# Substitutions in a minibinder against a Pelagibacter pyrophosphokinase

The site poses a mixed chemical problem: a binder must cover aromatic and aliphatic side chains while accommodating the charges and exposed backbone groups among them. It spans helices, strands and loops of the target, 2-amino-4-hydroxy-6-hydroxymethyldihydropteridine pyrophosphokinase from an unclassified Candidatus Pelagibacter.

Target sequence: MIYIGLGSNLGNRIQNIENAKYLLKSHGIDILKSSSYYETLSWPDTTNPKFINIIIESNTNIPADRLIKIFKLIEKKLGRRKGPRNSPRTCDIDLISYRDKIFLDKIKIPHKRMSKRNFVLLPLFEIAPDWIHPITKKSVKDLIFSLPIKDITTIKQI

Starting binder, 64 residues: SREEELERLEKEFRKEMRKLVAAGLGDFIIRLISKLHDGVQEEGKSVEEALEKLIEIAREALKQ

A model of the two together, with the target as the first chain:
Amino acid sequence: MIYIGLGSNLGNRIQNIENAKYLLKSHGIDILKSSSYYETLSWPDTTNPKFINIIIESNTNIPADRLIKIFKLIEKKLGRRKGPRNSPRTCDIDLISYRDKIFLDKIKIPHKRMSKRNFVLLPLFEIAPDWIHPITKKSVKDLIFSLPIKDITTIKQI
Amino acid sequence: SREEELERLEKEFRKEMRKLVAAGLGDFIIRLISKLHDGVQEEGKSVEEALEKLIEIAREALKQ
């Protein structure tokens, strides 16, 4: 299975994520499961933007390097609005893991920092509770239990 | 000390979460984490107060 992260902190965050899901499907990337939405808070500075994040599961046959190129294309398309060029990005799309494969060169999969990201681990646990990191052999639940308490108090399912 | 109490409460909470997973109640963990978020971020509880409450909630769920 292939796991893809989507996140937005600008505008209608949920709609931006759903637009990204639609565009992924239009490029032949099937969506087998989609997690609930998770909101993360910056504390104590409440003026920082809040993200909404999900994880989706796919079984596409598209190679990982091509997936990343497609993700960048979709990010640019969604980041463009009527108005100035170089509008802020409205949705980030990340390749989290690609089956049990490990990529350590130009692209790094599983995603380098996923093991410490609450906004990856919780939605991943929701849709893939038995997921195991191919390098560390730690389960997604063990990774959640290793999070600092501040990273547990700053996320919720919405 | 308060630092020692927080470390104890964190360890207890993680222990209860592991028990919930072993009991097939993994879905409940996400709800507990969301309640922990709300206790601290919206209700103004200290992390210690919120953890004490959630440990009680987890233990009650495990009795059923």

Helix 1 of the binder lies against target Lys141, Phe145 and Ile149. Helix 2 meets target Tyr38, Leu122, Phe125 and Glu126 and follows the stretch from Ile152 to Gln157, while helix 3 reaches target Ile149 and Thr153.

All structures and changes in binding come from computation, not experiment. Each mutant is made from, and compared with, the best design so far, called the current lead.

## I30F

The substitution I30F, in helix 2, is predicted to be very harmful. Binder Ile30 sits against target Tyr38, Phe125, Glu126 and Gln157, whereas the mutant cannot be placed reliably on the target. A rigid phenyl ring probably fits poorly in a space that suits the smaller, branched isoleucine.

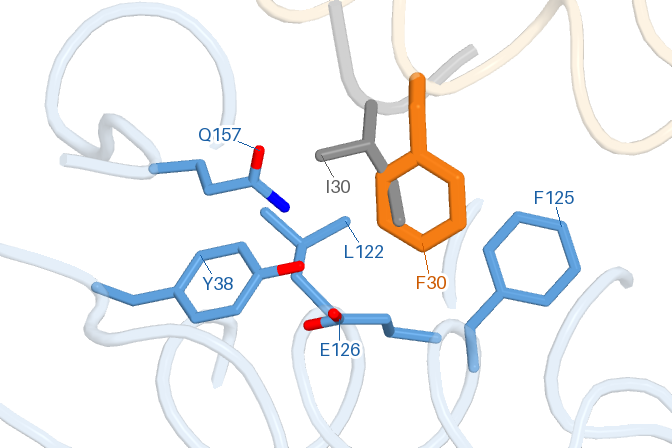
I30F with target Tyr38, Phe125, Glu126 and Gln157, showing the old side chain in gray, the new one in orange and target residues in blue. Each close-up shows one of several predicted models, with close polar atoms joined by dashes; the text goes by what most predictions agree on, which may be fewer bonds.

## S34H and H37Q

With S34H and H37Q together in helix 2, computed binding goes down sharply. Binder Ser34 touches target Lys156 and hydrogen-bonds to the Gln157 backbone, but His34 makes no lasting contact. Binder His37 lies along target Thr153 to Lys156, while Gln37 instead touches Ile152 and bonds to its backbone. The binder shifts, gaining contacts with target Ile149 and a salt bridge to Lys141, but losing helix 1 packing on Phe145 and Lys141. Neither substitution can be blamed alone.

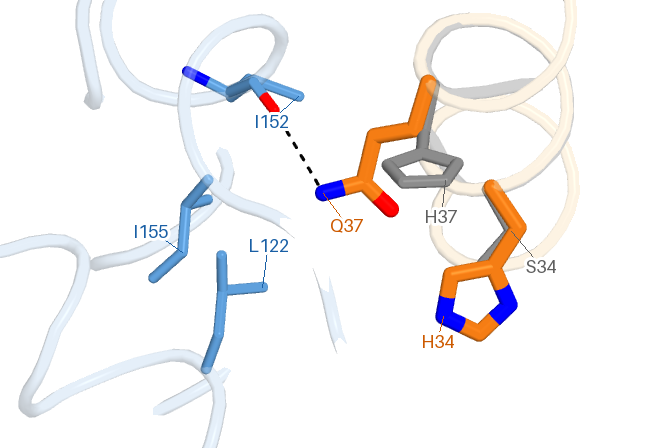
S34H and H37Q with target Leu122, Ile152 and Ile155, with the earlier binder superposed on the mutant's pose.

## V40Q and Q41I

Pairing V40Q with Q41I, late in helix 2, is predicted to do severe harm. In the current lead, Val40 rests on target Thr153, and binder Gln41 bonds to the Thr153 backbone and touches target Leu41. The mutant has no dependable placement. Isoleucine's side chain cannot form that hydrogen bond, and glutamine makes a nonpolar contact polar, so either change could contribute.

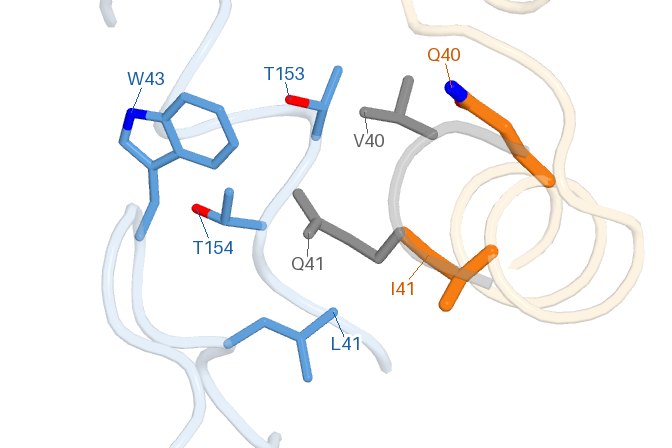
V40Q and Q41I beside target Leu41, Trp43, Thr153 and Thr154.

## I30L

I30L sends computed binding down steeply. Leu30 still meets target Phe125 and Glu126, but exchanges Tyr38 and Gln157 for Leu122. Binder Ser34 also loses its hold on target Lys156 and the Gln157 backbone, and binder Leu51 leaves target Ile149. Because leucine and isoleucine are isomers, the result suggests that the position of the branch matters here, beyond size or hydrophobicity.

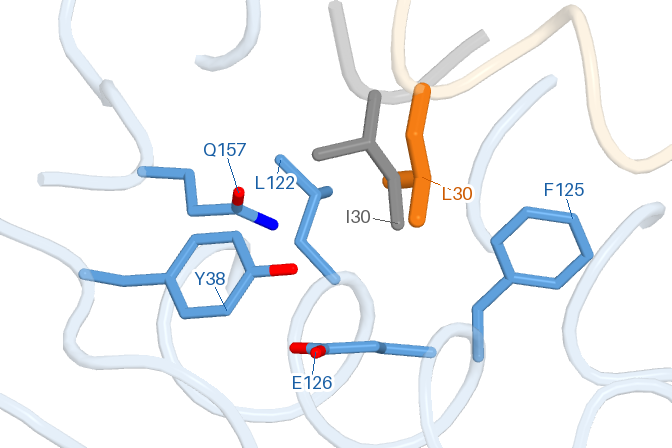
I30L among target Tyr38, Leu122, Phe125, Glu126 and Gln157.

## R18K and D27A

The combination of R18K in helix 1 and D27A in helix 2 is predicted to be helpful, and this mutant becomes the current lead. Binder Lys18 lies against target Phe145 as the arginine does, and neither Asp27 nor Ala27 holds a steady contact with the target. The contacts therefore do not explain the gain. Alanine's greater helix propensity may play a part, but the two effects are not separated.

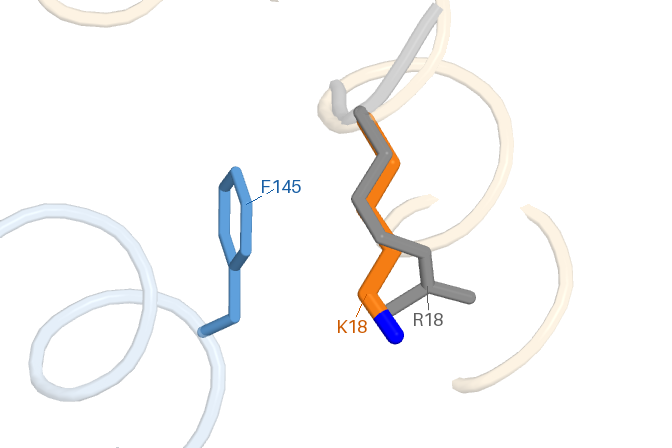
R18K next to target Phe145.

## V47I

V47I, in helix 3, is predicted to be harmless, leaving computed binding about level. Binder Val47 only grazes target Ile149 and Thr153. The longer isoleucine settles against both, and binder Gln41 regains contact with target Leu41. Extra packing here apparently adds little, and the current lead keeps valine.

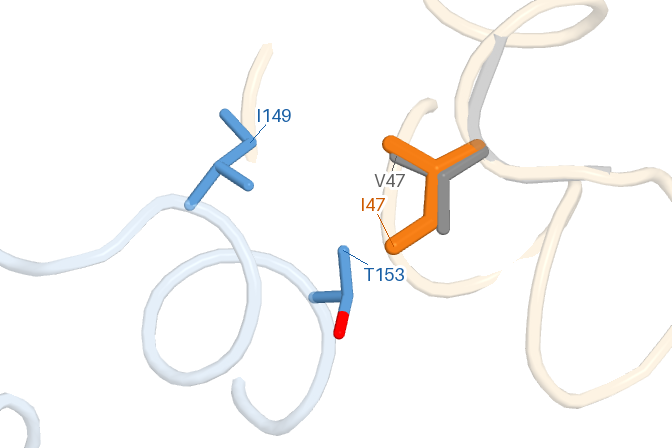
V47I with target Ile149 and Thr153.

## R14Q

Computed binding goes down with R14Q, in helix 1. Binder Arg14 hydrogen-bonds to the backbone of target Phe145 and Leu147. Gln14 keeps the Phe145 bond and adds packing there, but loses Leu147, and a new contact between binder Val47 and target Ile149 does not compensate. A long, positive side chain plausibly suits the carbonyls at the end of this target helix better than a shorter, neutral amide.

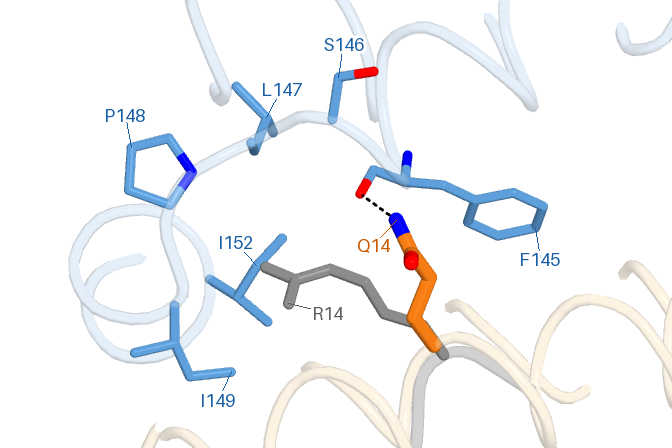
R14Q beside target Phe145, Ser146, Leu147 and Pro148.

## Q41M

Q41M, in helix 2, is predicted to be harmful. Binder Met41 touches target Thr153 and Thr154 but gives up glutamine's hydrogen bond to the Thr153 backbone. The salt bridge from binder Glu42 to target Lys156 also disappears. Added nonpolar contact seems a poor exchange for these polar interactions.

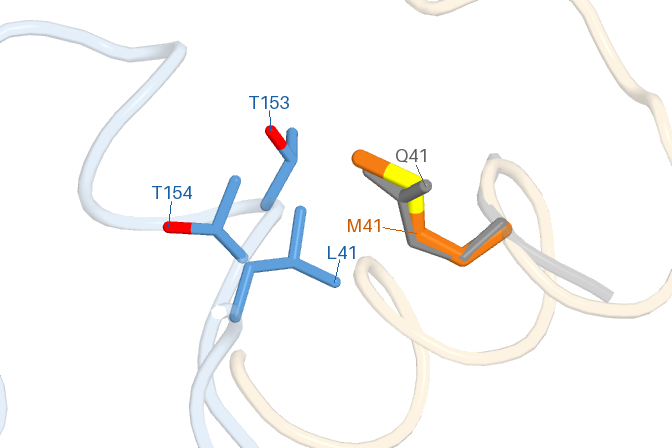
Q41M with target Leu41, Thr153 and Thr154.

## R14K

With R14K, computed binding goes up, and the substitution joins R18K and D27A in the current lead. Binder Lys14 preserves the hydrogen bonds to the backbone of target Phe145 and Leu147 and also lies against Phe145. The likely advantage is that lysine keeps a charged donor at the carbonyls while its methylene groups add packing.

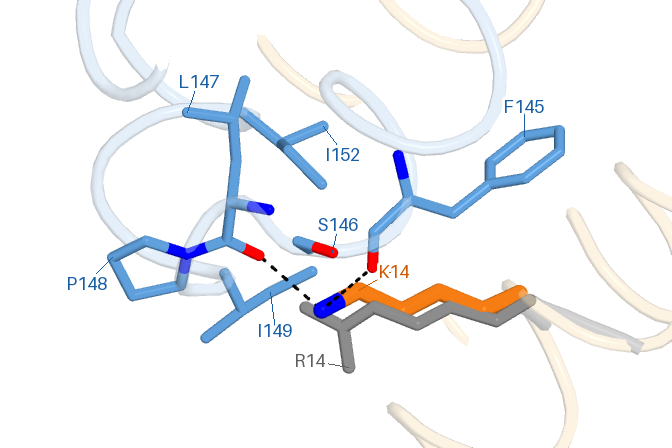
R14K near target Phe145, Ser146, Leu147 and Pro148.

## M17V and V47Q

Combining M17V in helix 1 with V47Q in helix 3 is predicted to be highly harmful. Binder Met17 covers target Phe145 and binder Val47 meets target Thr153, but neither replacement keeps a stable contact. The binder moves, its Lys18 and Ile29 leave Phe145, and its Lys14 loses the bond to target Leu147. Valine may be too short to reach Phe145, although the polar Gln47 could also be responsible.

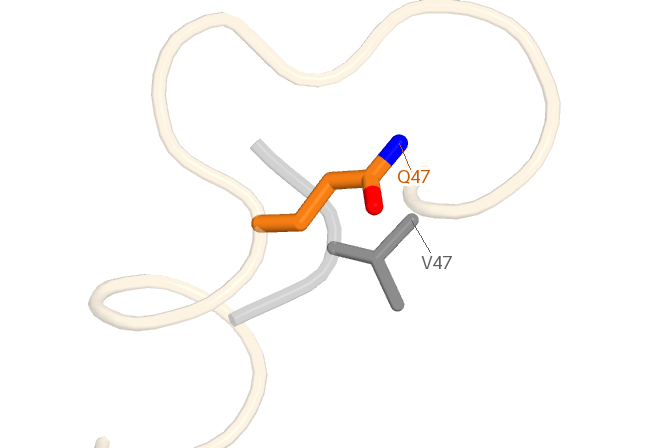
V47Q, with the earlier binder superposed on the mutant's pose and no target residue near enough to draw.

## I29M

I29M, in helix 2, is predicted to help and is carried into the current lead. Binder Ile29 contacts target Phe145, whereas Met29 spans Phe125 and Phe145. Binder Val21 also gains contact with Phe125. Methionine's flexible chain and polarizable sulfur suit aromatic surfaces, and probably let it cover these rings more continuously.

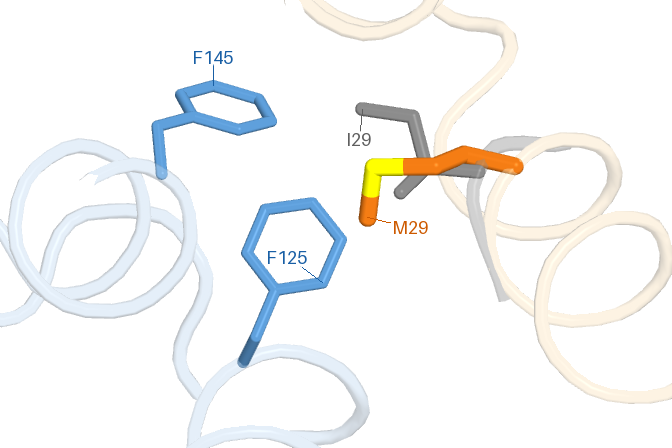
I29M with target Phe125 and Phe145.

## I33E and Q41T

The helix 2 pair I33E and Q41T brings a large fall in computed binding. In the current lead, Ile33 sits on target Leu122 and Ile152, and binder Gln41 bonds to the target Thr153 backbone. No trustworthy bound arrangement emerges for the mutant. Placing a carboxylate against aliphatic residues is probably costly, and threonine may be too short for the hydrogen bond, but their shares are unknown.

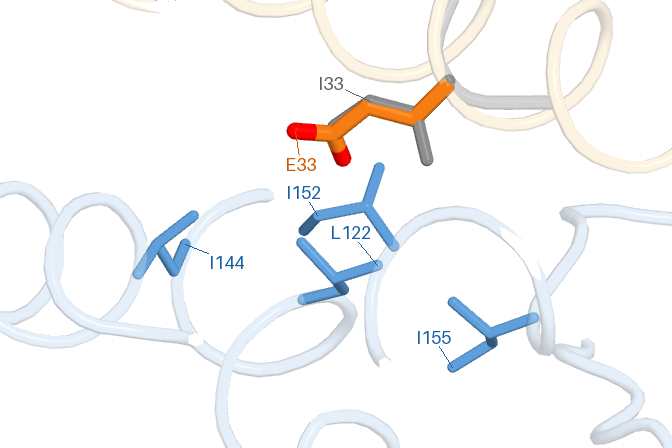
I33E among target Leu122, Ile144, Ile152 and Ile155.

## V21Y

V21Y, in helix 1, is predicted to be strongly harmful. Binder Tyr21 retains valine's contact with target Phe125 and adds Lys141, while binder Val47 picks up target Ile149. These contacts do not account for the loss. One possibility is that a bulky ring with a polar hydroxyl is harder to accommodate here than a compact, nonpolar group.

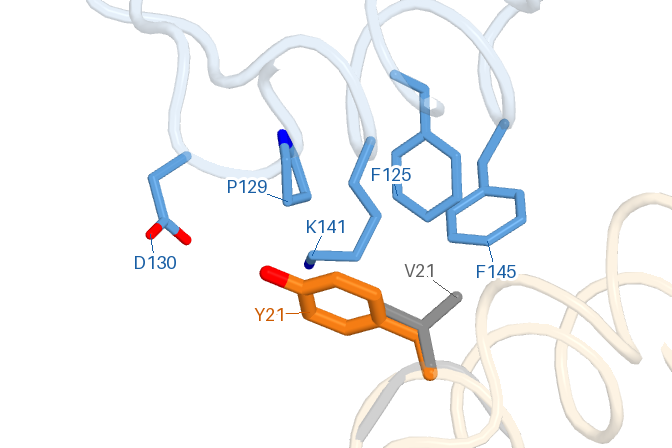
V21Y with target Phe125, Pro129, Asp130, Lys141 and Phe145.

## V21K

Computed binding goes far down with V21K. Unlike valine, which rests on target Phe125, binder Lys21 finds no consistent partner, and the binder adopts a different pose. A long, charged side chain appears ill suited to this aromatic patch. Taken with V21Y, this points to a preference for a small hydrophobic residue.

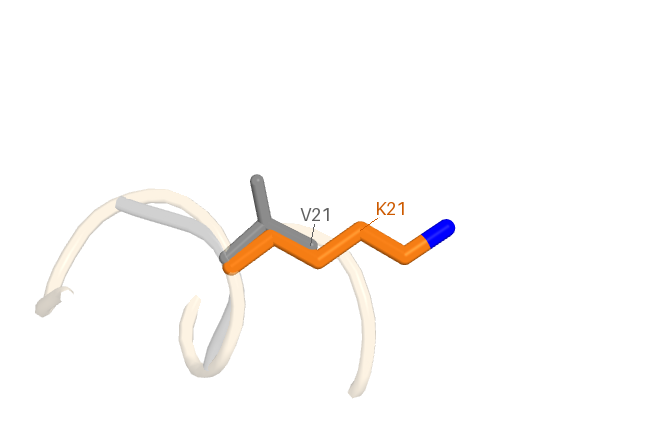
V21K, with the earlier binder overlaid on the mutant's pose and no target residue within drawing range.

## S34L

The helix 2 substitution S34L is predicted to be very harmful. Binder Ser34 fits against target Lys156 and bonds to the Gln157 backbone, while the leucine mutant cannot be positioned with confidence. Leucine adds bulk and removes the hydroxyl. A need for a small polar residue beside the target strand would explain this, and would also fit the earlier mutant containing S34H.

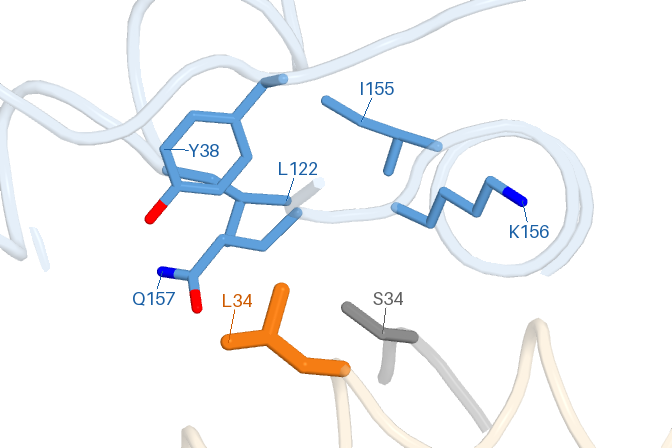
S34L beside target Tyr38, Leu122, Ile155, Lys156 and Gln157.

## K14H

K14H lowers computed binding. Binder His14 still touches target Phe145 but lacks lysine's hydrogen bonds to the Phe145 and Leu147 backbone. Histidine is shorter, stiffer and mostly uncharged at neutral pH. As with glutamine at this position, packing seems unable to replace a charged donor with sufficient reach.

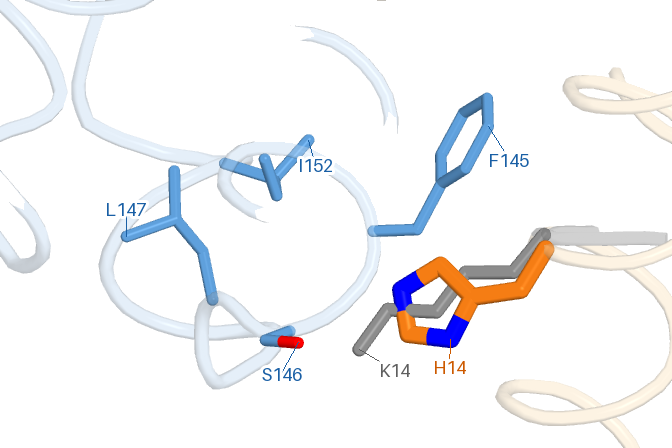
K14H with target Phe145, Ser146, Leu147 and Ile152.

## I30Y

For I30Y, the predicted harm is large. The fit of binder Ile30 against target Tyr38, Phe125, Glu126 and Gln157 gives way to an uncertain placement of the whole binder. Tyrosine behaves like phenylalanine despite its hydroxyl, which, with the leucine result, suggests that this site selects for isoleucine's shape.

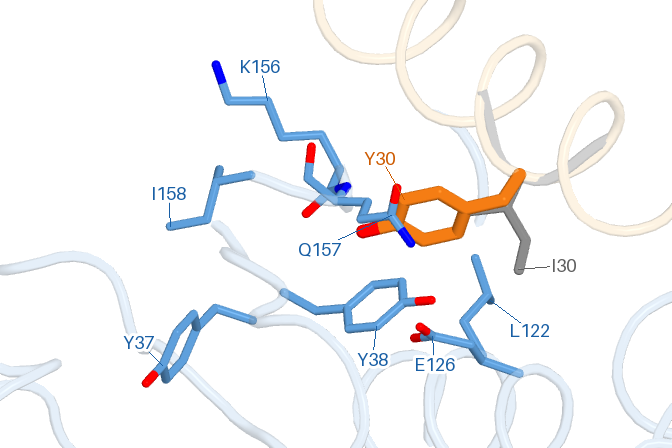
I30Y with target Tyr38, Leu122, Glu126 and Gln157, with the mutant superposed on the earlier design's pose.

## The design with R14K, R18K, D27A and I29M

The best design overall carries R14K, R18K, D27A and I29M. Its computed binding is far better than that of the starting binder, and its interface is predicted with confidence.

Final sequence: SREEELERLEKEFKKEMKKLVAAGLGAFMIRLISKLHDGVQEEGKSVEEALEKLIEIAREALKQ

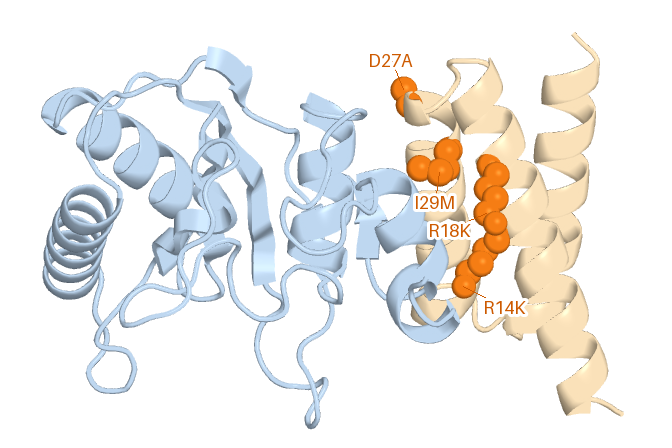
The whole final complex, with the target in pale blue, the binder in pale orange and side chains that differ from the start as orange spheres.

## What the predictions favor

Around target Phe125 and Phe145, the predictions favor nonpolar cover from binder Met17, Val21 and Met29. Methionine outperforms isoleucine at position 29, and compact valine is much preferred to tyrosine or lysine at position 21. Binder position 14 does best with a long, positive donor that reaches the backbone of target Phe145 and Leu147, with lysine ahead of arginine. Binder Lys18 and Ala27 are supported only as a pair.

Along binder helix 2, the favored residues are Ile30 against target Tyr38 and Phe125, hydrophobic Ile33 on target Leu122 and Ile152, and small, polar Ser34 at the target Gln157 backbone. Farther along, binder His37 and Val40 cover target Thr153, binder Gln41 bonds to its backbone, and binder Asp38 and Glu42 pair with target Lys156. The evidence for Met17, Ile33, His37 and Val40 comes from double mutants, and the two acidic residues are never varied. In helix 3, position 47 accepts valine or isoleucine.

The predictions argue against leucine or aromatic rings at binder position 30, bulk at position 34, charge against the hydrophobic patches, and giving up hydrogen bonds to the target backbone in return for packing. They favor side chains whose shape and polarity match the local surface over those that merely touch more of it.